Client: My target is a YugN-like family protein from Bacillales: MKFENTGIEGKTVQFSVLEHIAGSVGLFRDGHWDYERATYDYKFENMVTGDVFYLRVPSVAIEGVVEDSAAIMKLGVPYIGKHYYPHGVEYEDEEFPEEIIKASNDILKQFEELLEKAVV

The starting binder is a nanobody: EVQLVESGGGLVQPGRSLTLSCAASGFIFFVFRMGWYRQAPGKQRELVAAIGANGPEYADSVKGRFTISRDNAKNSIYLQMNSLRPEDTALYYCARILTRSDNNAPDYWGQGTQVTVSS

The two are predicted to dock like this:
């Protein structure tokens, strides 16, 4: 499921600032990055069912590289997916719980508001 | 700065109830998973209850007796503790829990509030 018209796609931001802003709203890239790309994840975990969902914000380095504090990152279209253990995400008939969709929209709204103050 | 402030601890008799509160500040509250941990003398700190977007979870030892709740408008979580037992005696901590893909450990703690259950 993609989140269109959030005001996030296409924004550019310094890597060090992106790390700070994303972390403040619970979005972390952890180890899922390379020198060109970083994807920031918010994990939704249902401890009863074992279901795991990720809200993801993709980004690419347009100047410098990932891990360079002065690199310039361009944000992509946010999306949510269900994690199917162990071999990544397969999208079967993707119905997401309404509370997860609402939480995702709330997180992205807060993230966009912080980005507006930091755009380069 | 992140601050978590617990209150509501005290001395109570077995079978009685207490409500713990934790007021949070210095971060965007609703985006983070929050939890109650406890540490009894001579034991390691253990998860009691947590609450995230998917709802609450509980340690087996407290299921059916304790209820965690969240009020995002007040930046607060609560722990309703019913049918208290002497083994519930501990220092109770509020915690912010990371939402990272490979780490669900707390990254910030409150100072703790003492709960003592004895006759």
């Amino acid at each position: 499921m993609k989140f269109e018209n959030t005001g996030i796609e296409g924004k550019t931001v310094q890597f060090s600032v992106l790390e700070h802003i994303a972390g403040s709203v619970g979005l972390f890239r952890d180890g899922h990055w390379d020198y060109e790309r970083a994807t920031y994840d918010y994990k939704f975990e249902n401890m009863v069912t074992g279901d795991v969902f990720y809200l993801r914000v993709p980004s690419v380095a347009i100047e410098g590289v990932v891990e360079d504090s002065a690199a310039i990152m361009k944000l992509g279209v946010p999306y949510i997916g269900k994690h199917y253990y162990p071999h990544g995400v397969e999208y079967e008939d993707e119905e997401f719980p309404e509370e997860i969709i609402k939480a995702s929209n709330d997180i992205l709204k807060q993230f966009e508001e912080l980005l507006e103050k930091a755009v380069v | 700065e992140v601050q978590l402030v617990e209150s509501g601890g005290g001395l109570v008799q077995p079978g009685r109830s207490l409500t713990l509160s934790c007021a949070a500040s210095g971060f965007i509250f609703f985006v983070f998973r929050m939890g109650w941990y406890r540490q009894a003398p001579g034991k390691q700190r253990e998860l009691v209850a947590a609450i995230g977007a998917n709802g609450p979870e509980y340690a087996d030892s407290v299921k059916g007796r304790f209820t965690i709740s969240r009020d995002n408008a007040k930046n607060s979580i609560y722990l309703q503790m019913n049918s208290l037992r002497p083994e519930d005696t501990a220092l109770y901590y509020c915690a912010r829990i990371l939402t990272r893909s490979d780490n669900n450990a707390p990254d910030y703690w409150g100072q703790g509030t003492q709960v003592t259950v004895s006759s």

Where do they meet?

Consultant: The binder's CDR1 lies against target helix residues V25, D106, I107 and Q110. CDR2 covers the target's F44 to M47, and CDR3 reaches its F28, D30 and nearby strands. Numbering is sequential along each chain, rather than by an antibody scheme. All structures and outcomes here are computed, so real binding may differ.

Client: Tag the binder replacement E57I: better, worse or tie?

Consultant: Worse, by prediction. E57 rests against target M47. Isoleucine might seem a natural partner for methionine, but this design cannot be placed reliably, so the cause is unclear.

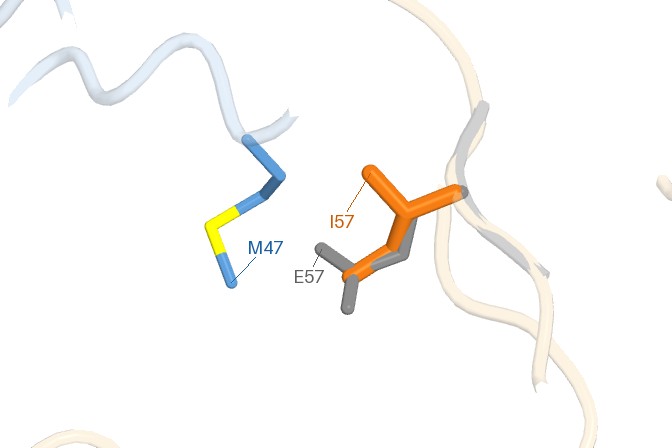
E57I overlaid on the earlier pose near target M47, with the old side chain gray, the new orange and target residues blue. The close-ups each come from a single predicted structure, whose polar contacts are dashed; only those that persist from model to model count as bonds in the text.

Client: True or false: F30I with S101E weakens binding.

Consultant: True, predicted binding weakens. F30 packs against target D106 and I107, while S101 hydrogen-bonds to target D30. The new arrangement is uncertain. Glutamate may repel D30, but either replacement could be responsible.

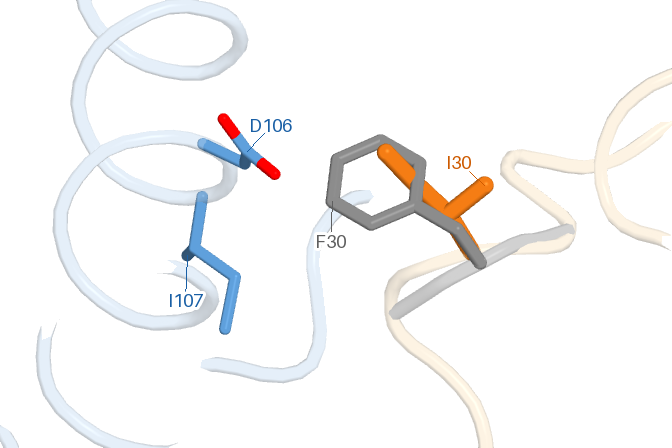
F30I overlaid near target D106 and I107.

Client: Does F30R make the binder stick better?

Consultant: No, modelled binding stays roughly level. Arginine trades the ring's packing for a salt bridge with target D106, and binder F32 and E57 gain contacts, which may compensate. The starting sequence remains the working design.

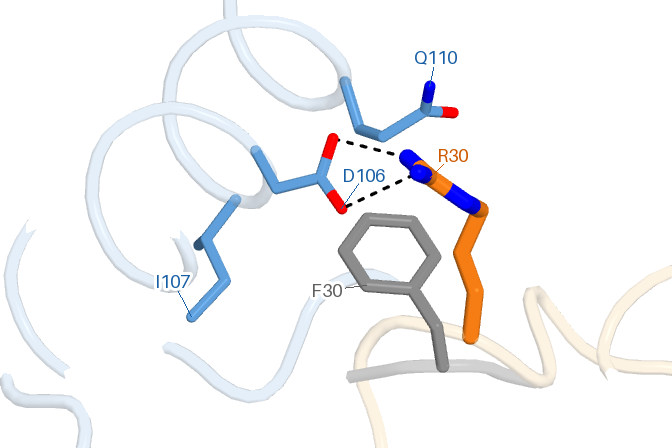
F30R beside target D106, I107 and Q110.

Client: Evaluate A53R with R100S against the working design.

Consultant: It is expected to underperform. A53 sits against target F44, while R100 lies on target F28 and forms a salt bridge with D30. No dependable pose emerges; crowding at 53 and losing the bridge are both plausible causes.

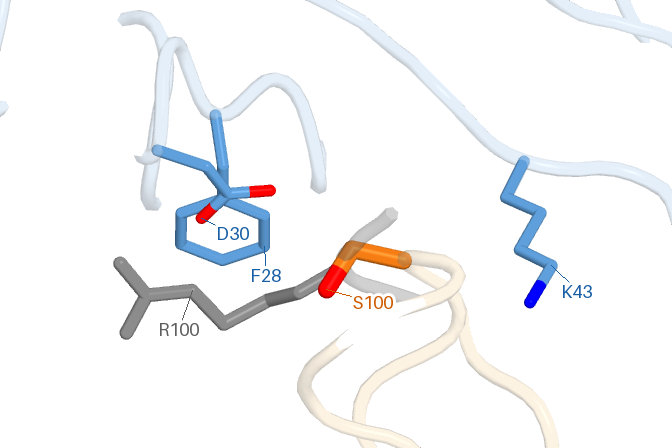
R100S overlaid near target F28, D30 and K43.

Client: V31Y with D102N: keep or toss?

Consultant: Toss; expected binding worsens. V31 nestles against target V25 and I107, and D102 sits near the like charge of target D30. The new contacts are unknown. A bulky tyrosine may cost more than removing that repulsion gains, but the two effects cannot be separated.

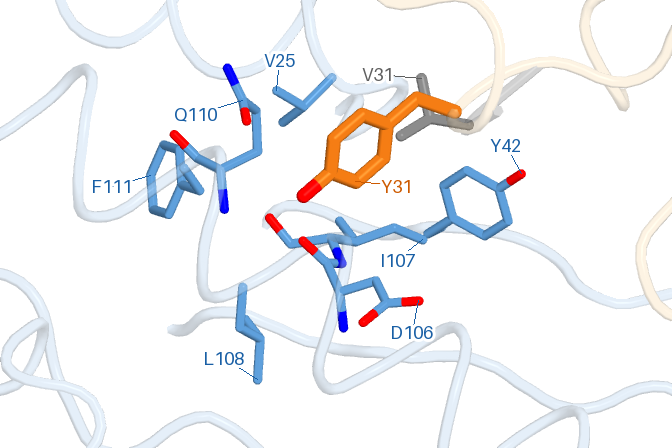
V31Y overlaid near target V25, Y42, I107 and Q110.

Client: How would you tag N104K: better, worse or tie?

Consultant: Worse, as modelled. N104, in CDR3, hydrogen-bonds to target E45. Lysine could in principle pair with that acid, but its placement is unresolved. Perhaps the neutral amide fits better.

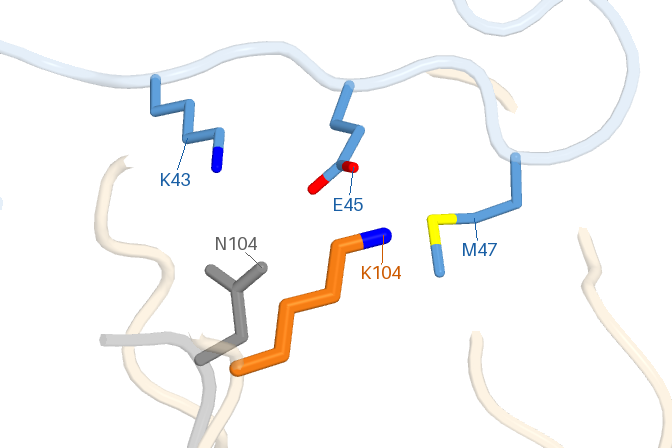
N104K overlaid near target K43, E45 and M47.

Client: True or false: L98T with R100G makes a weaker binder.

Consultant: True, it is predicted to be weaker. L98 only grazes target F28, whereas R100 engages both F28 and D30. The pose is uncertain, but glycine cannot form the salt bridge and may loosen CDR3. Threonine could share the blame.

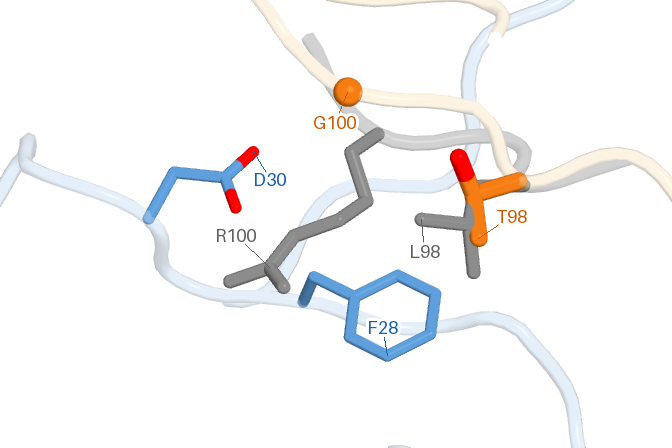
R100G and L98T overlaid near target F28 and D30.

Client: Does R100F alone improve binding?

Consultant: No, computed binding is far worse. Phenylalanine might suit target F28, but it has no charge to offer D30, and no trustworthy pose results. This suggests that the positive charge matters here.

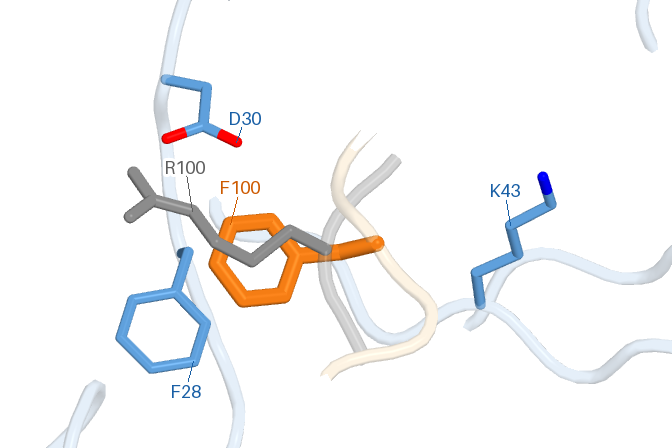
R100F near target F28, D30 and K43.

Client: How does N104D compare with the working design?

Consultant: It is predicted to fall short. Aspartate cannot donate asparagine's side-chain hydrogen bond to target E45 and may repel it, though the new geometry is unclear. With lysine also losing, neither charge seems to match the amide.

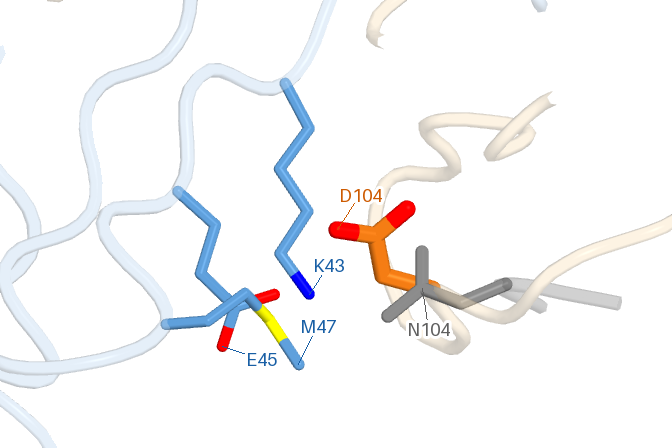
N104D near target K43, E45 and M47.

Client: V31P with E57Y: keep or toss?

Consultant: Keep; predicted binding improves greatly, and both enter the working design. P31 retains the packing on target V25 and the backbone hydrogen bond to Y42, but leaves I107. Y57 still lies on target M47. Binder R33 now reaches M47 and the backbone of target E45, while binder N54 and T99 lose some contacts. Proline may stiffen CDR1, and an aromatic ring suits methionine, but neither can take sole credit.

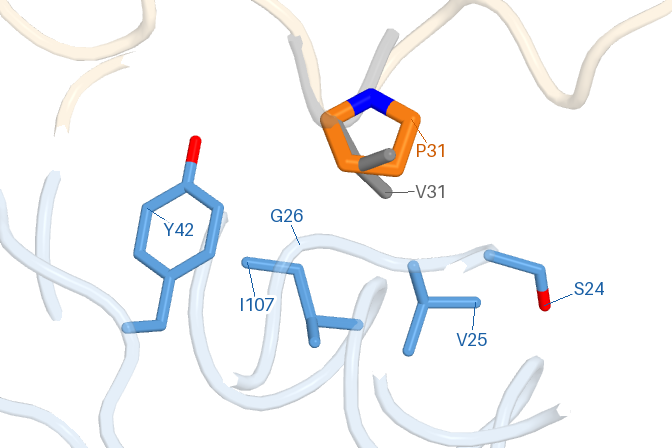
V31P beside target V25, Y42 and I107.

Client: Tag Y57W: better, worse or tie?

Consultant: Better, by prediction, so W57 joins the working design. Both rings rest on target M47. With the partner unchanged, the likely explanation is that tryptophan's broader face covers the methionine more fully.

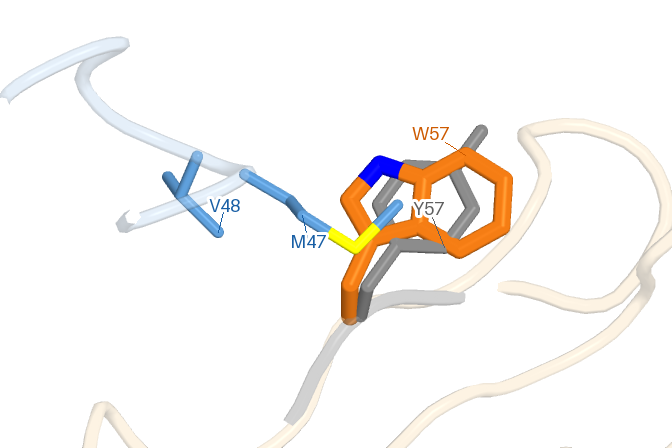
Y57W beside target M47 and V48.

Client: True or false: F30W weakens binding.

Consultant: True, modelled binding is much weaker. In the working design, F30 fits against target D106, I107 and Q110. The variant has no reliable placement; the larger, rigid ring may not fit against this helix, where a flexible arginine is tolerated.

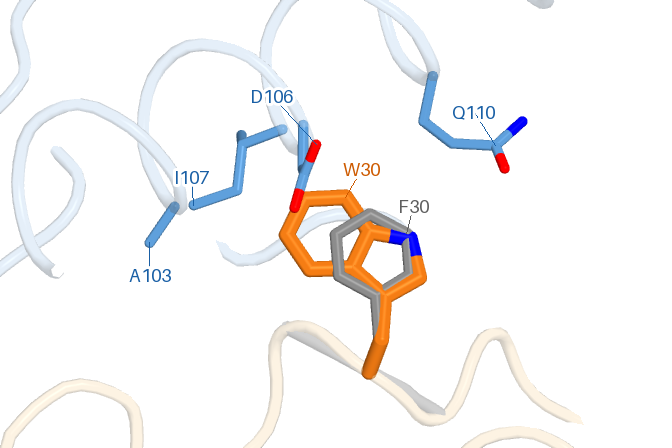
F30W overlaid near target A103, D106, I107 and Q110.

Client: Does P31F help the binder stick?

Consultant: No, expected binding drops sharply. Proline sits against target V25 with its backbone bonded to Y42. Phenylalanine's contacts cannot be established, but the result, like the earlier design containing V31Y, suggests little room for a large ring.

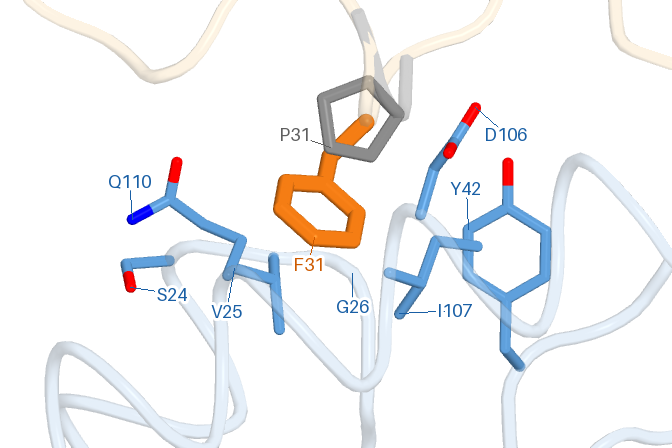
P31F overlaid near target V25, Y42, D106 and I107.

Client: Evaluate N54L against the working design.

Consultant: It is predicted to outperform it, and becomes the working design. N54 hydrogen-bonds to the backbone of target E45 and touches N46. Leucine gives up that bond but packs against target F44, E45, N46, E99 and I100. Burying nonpolar surface between strand and helix probably outweighs the lost bond.

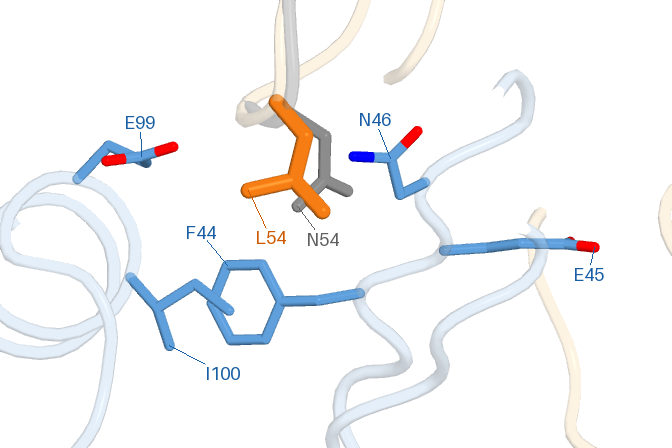
N54L beside target F44, E45, N46, E99 and I100.

Client: P56K: keep or toss, binding-wise?

Consultant: Either; computed binding hardly moves, so P56 stays. Proline just brushes target V48, and lysine only skims M47 and V48. Binder A50 and L54 gain packing, while R33 loses its hydrogen bond. This CDR2 position seems too peripheral to matter much.

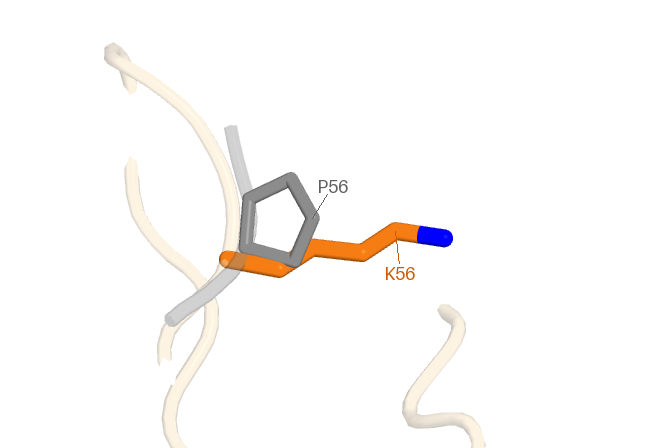
P56K, with no target residue close enough to be drawn.

Client: Better, worse or tie for P31F with R100K?

Consultant: Far worse, as predicted. K100 preserves the packing on target F28 and the salt bridge with D30, but loses a backbone hydrogen bond to target K43. F31 adds contacts with target D106, I107 and Q110, while binder F30 loses I107 and Q110, as though displaced by its neighbour. Binder T99 gains contacts and R33 loses a bond. P31F is already very costly alone, so this says little about lysine.

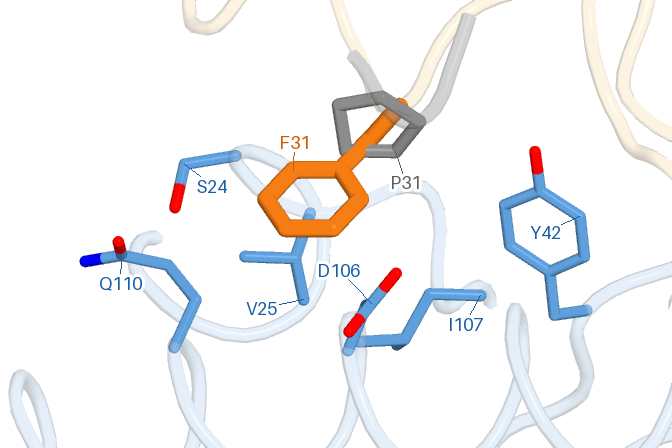
P31F beside target V25, Y42, D106, I107 and Q110.

Client: True or false: I28T makes the binder weaker.

Consultant: True, expected binding falls. I28, in CDR1, packs against target Q110, whereas threonine makes only glancing contact with target S24 and Q110. The smaller, more polar side chain probably covers the helix less well.

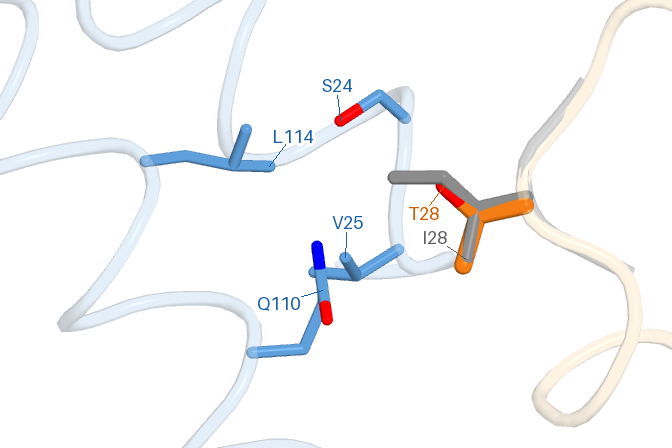
I28T near target S24, V25, Q110 and L114.

Client: Does S101R make it stick better?

Consultant: No, predicted binding stays about where it is, and S101 remains. Arginine keeps the backbone hydrogen bond to target D30, and swaps serine's other bond to D30 and its packing on target Y54 for new contacts with D30. The exchange appears even.

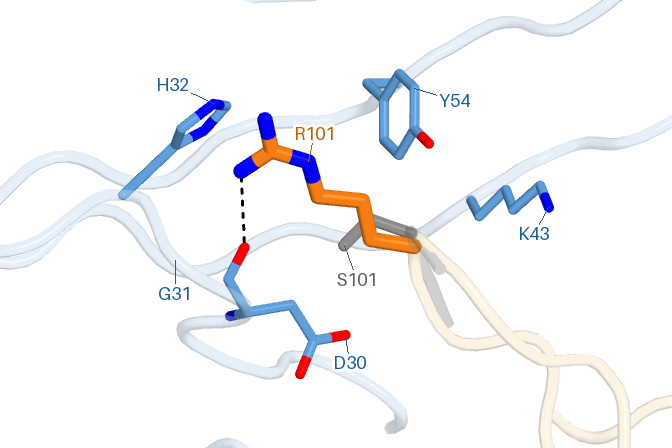
S101R near target D30, H32, K43 and Y54.

Client: Which design is best overall?

Consultant: The one carrying V31P, N54L and E57W, which is predicted to bind far better than the start and has a confidently modelled interface: EVQLVESGGGLVQPGRSLTLSCAASGFIFFPFRMGWYRQAPGKQRELVAAIGALGPWYADSVKGRFTISRDNAKNSIYLQMNSLRPEDTALYYCARILTRSDNNAPDYWGQGTQVTVSS

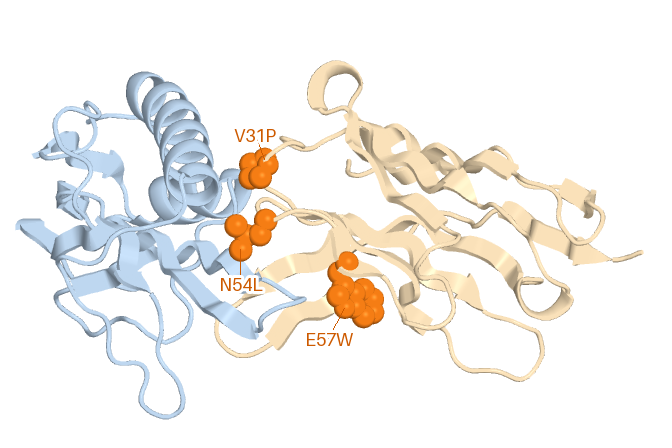
The final complex, with the target pale blue, the binder pale orange and side chains that differ from the start as orange spheres.

Client: What does this target want from a binder?

Consultant: Against its helices, the predictions favor nonpolar CDR1 side chains of the proper size: isoleucine at 28, phenylalanine at 30, where arginine is also tolerated, and a compact residue such as proline at 31. In CDR2, they favor leucine at 54, between target F44 and I100, and a broad aromatic at 57 on target M47, which binder R33 also touches. In CDR3, they favor arginine at 100 for target F28 and D30, hydrogen bonding from 101 to D30, and a neutral amide at 104 for target E45.

They argue against aromatic rings at binder position 31, tryptophan at 30, threonine at 28, removing the positive charge at 100, and adding either charge at 104.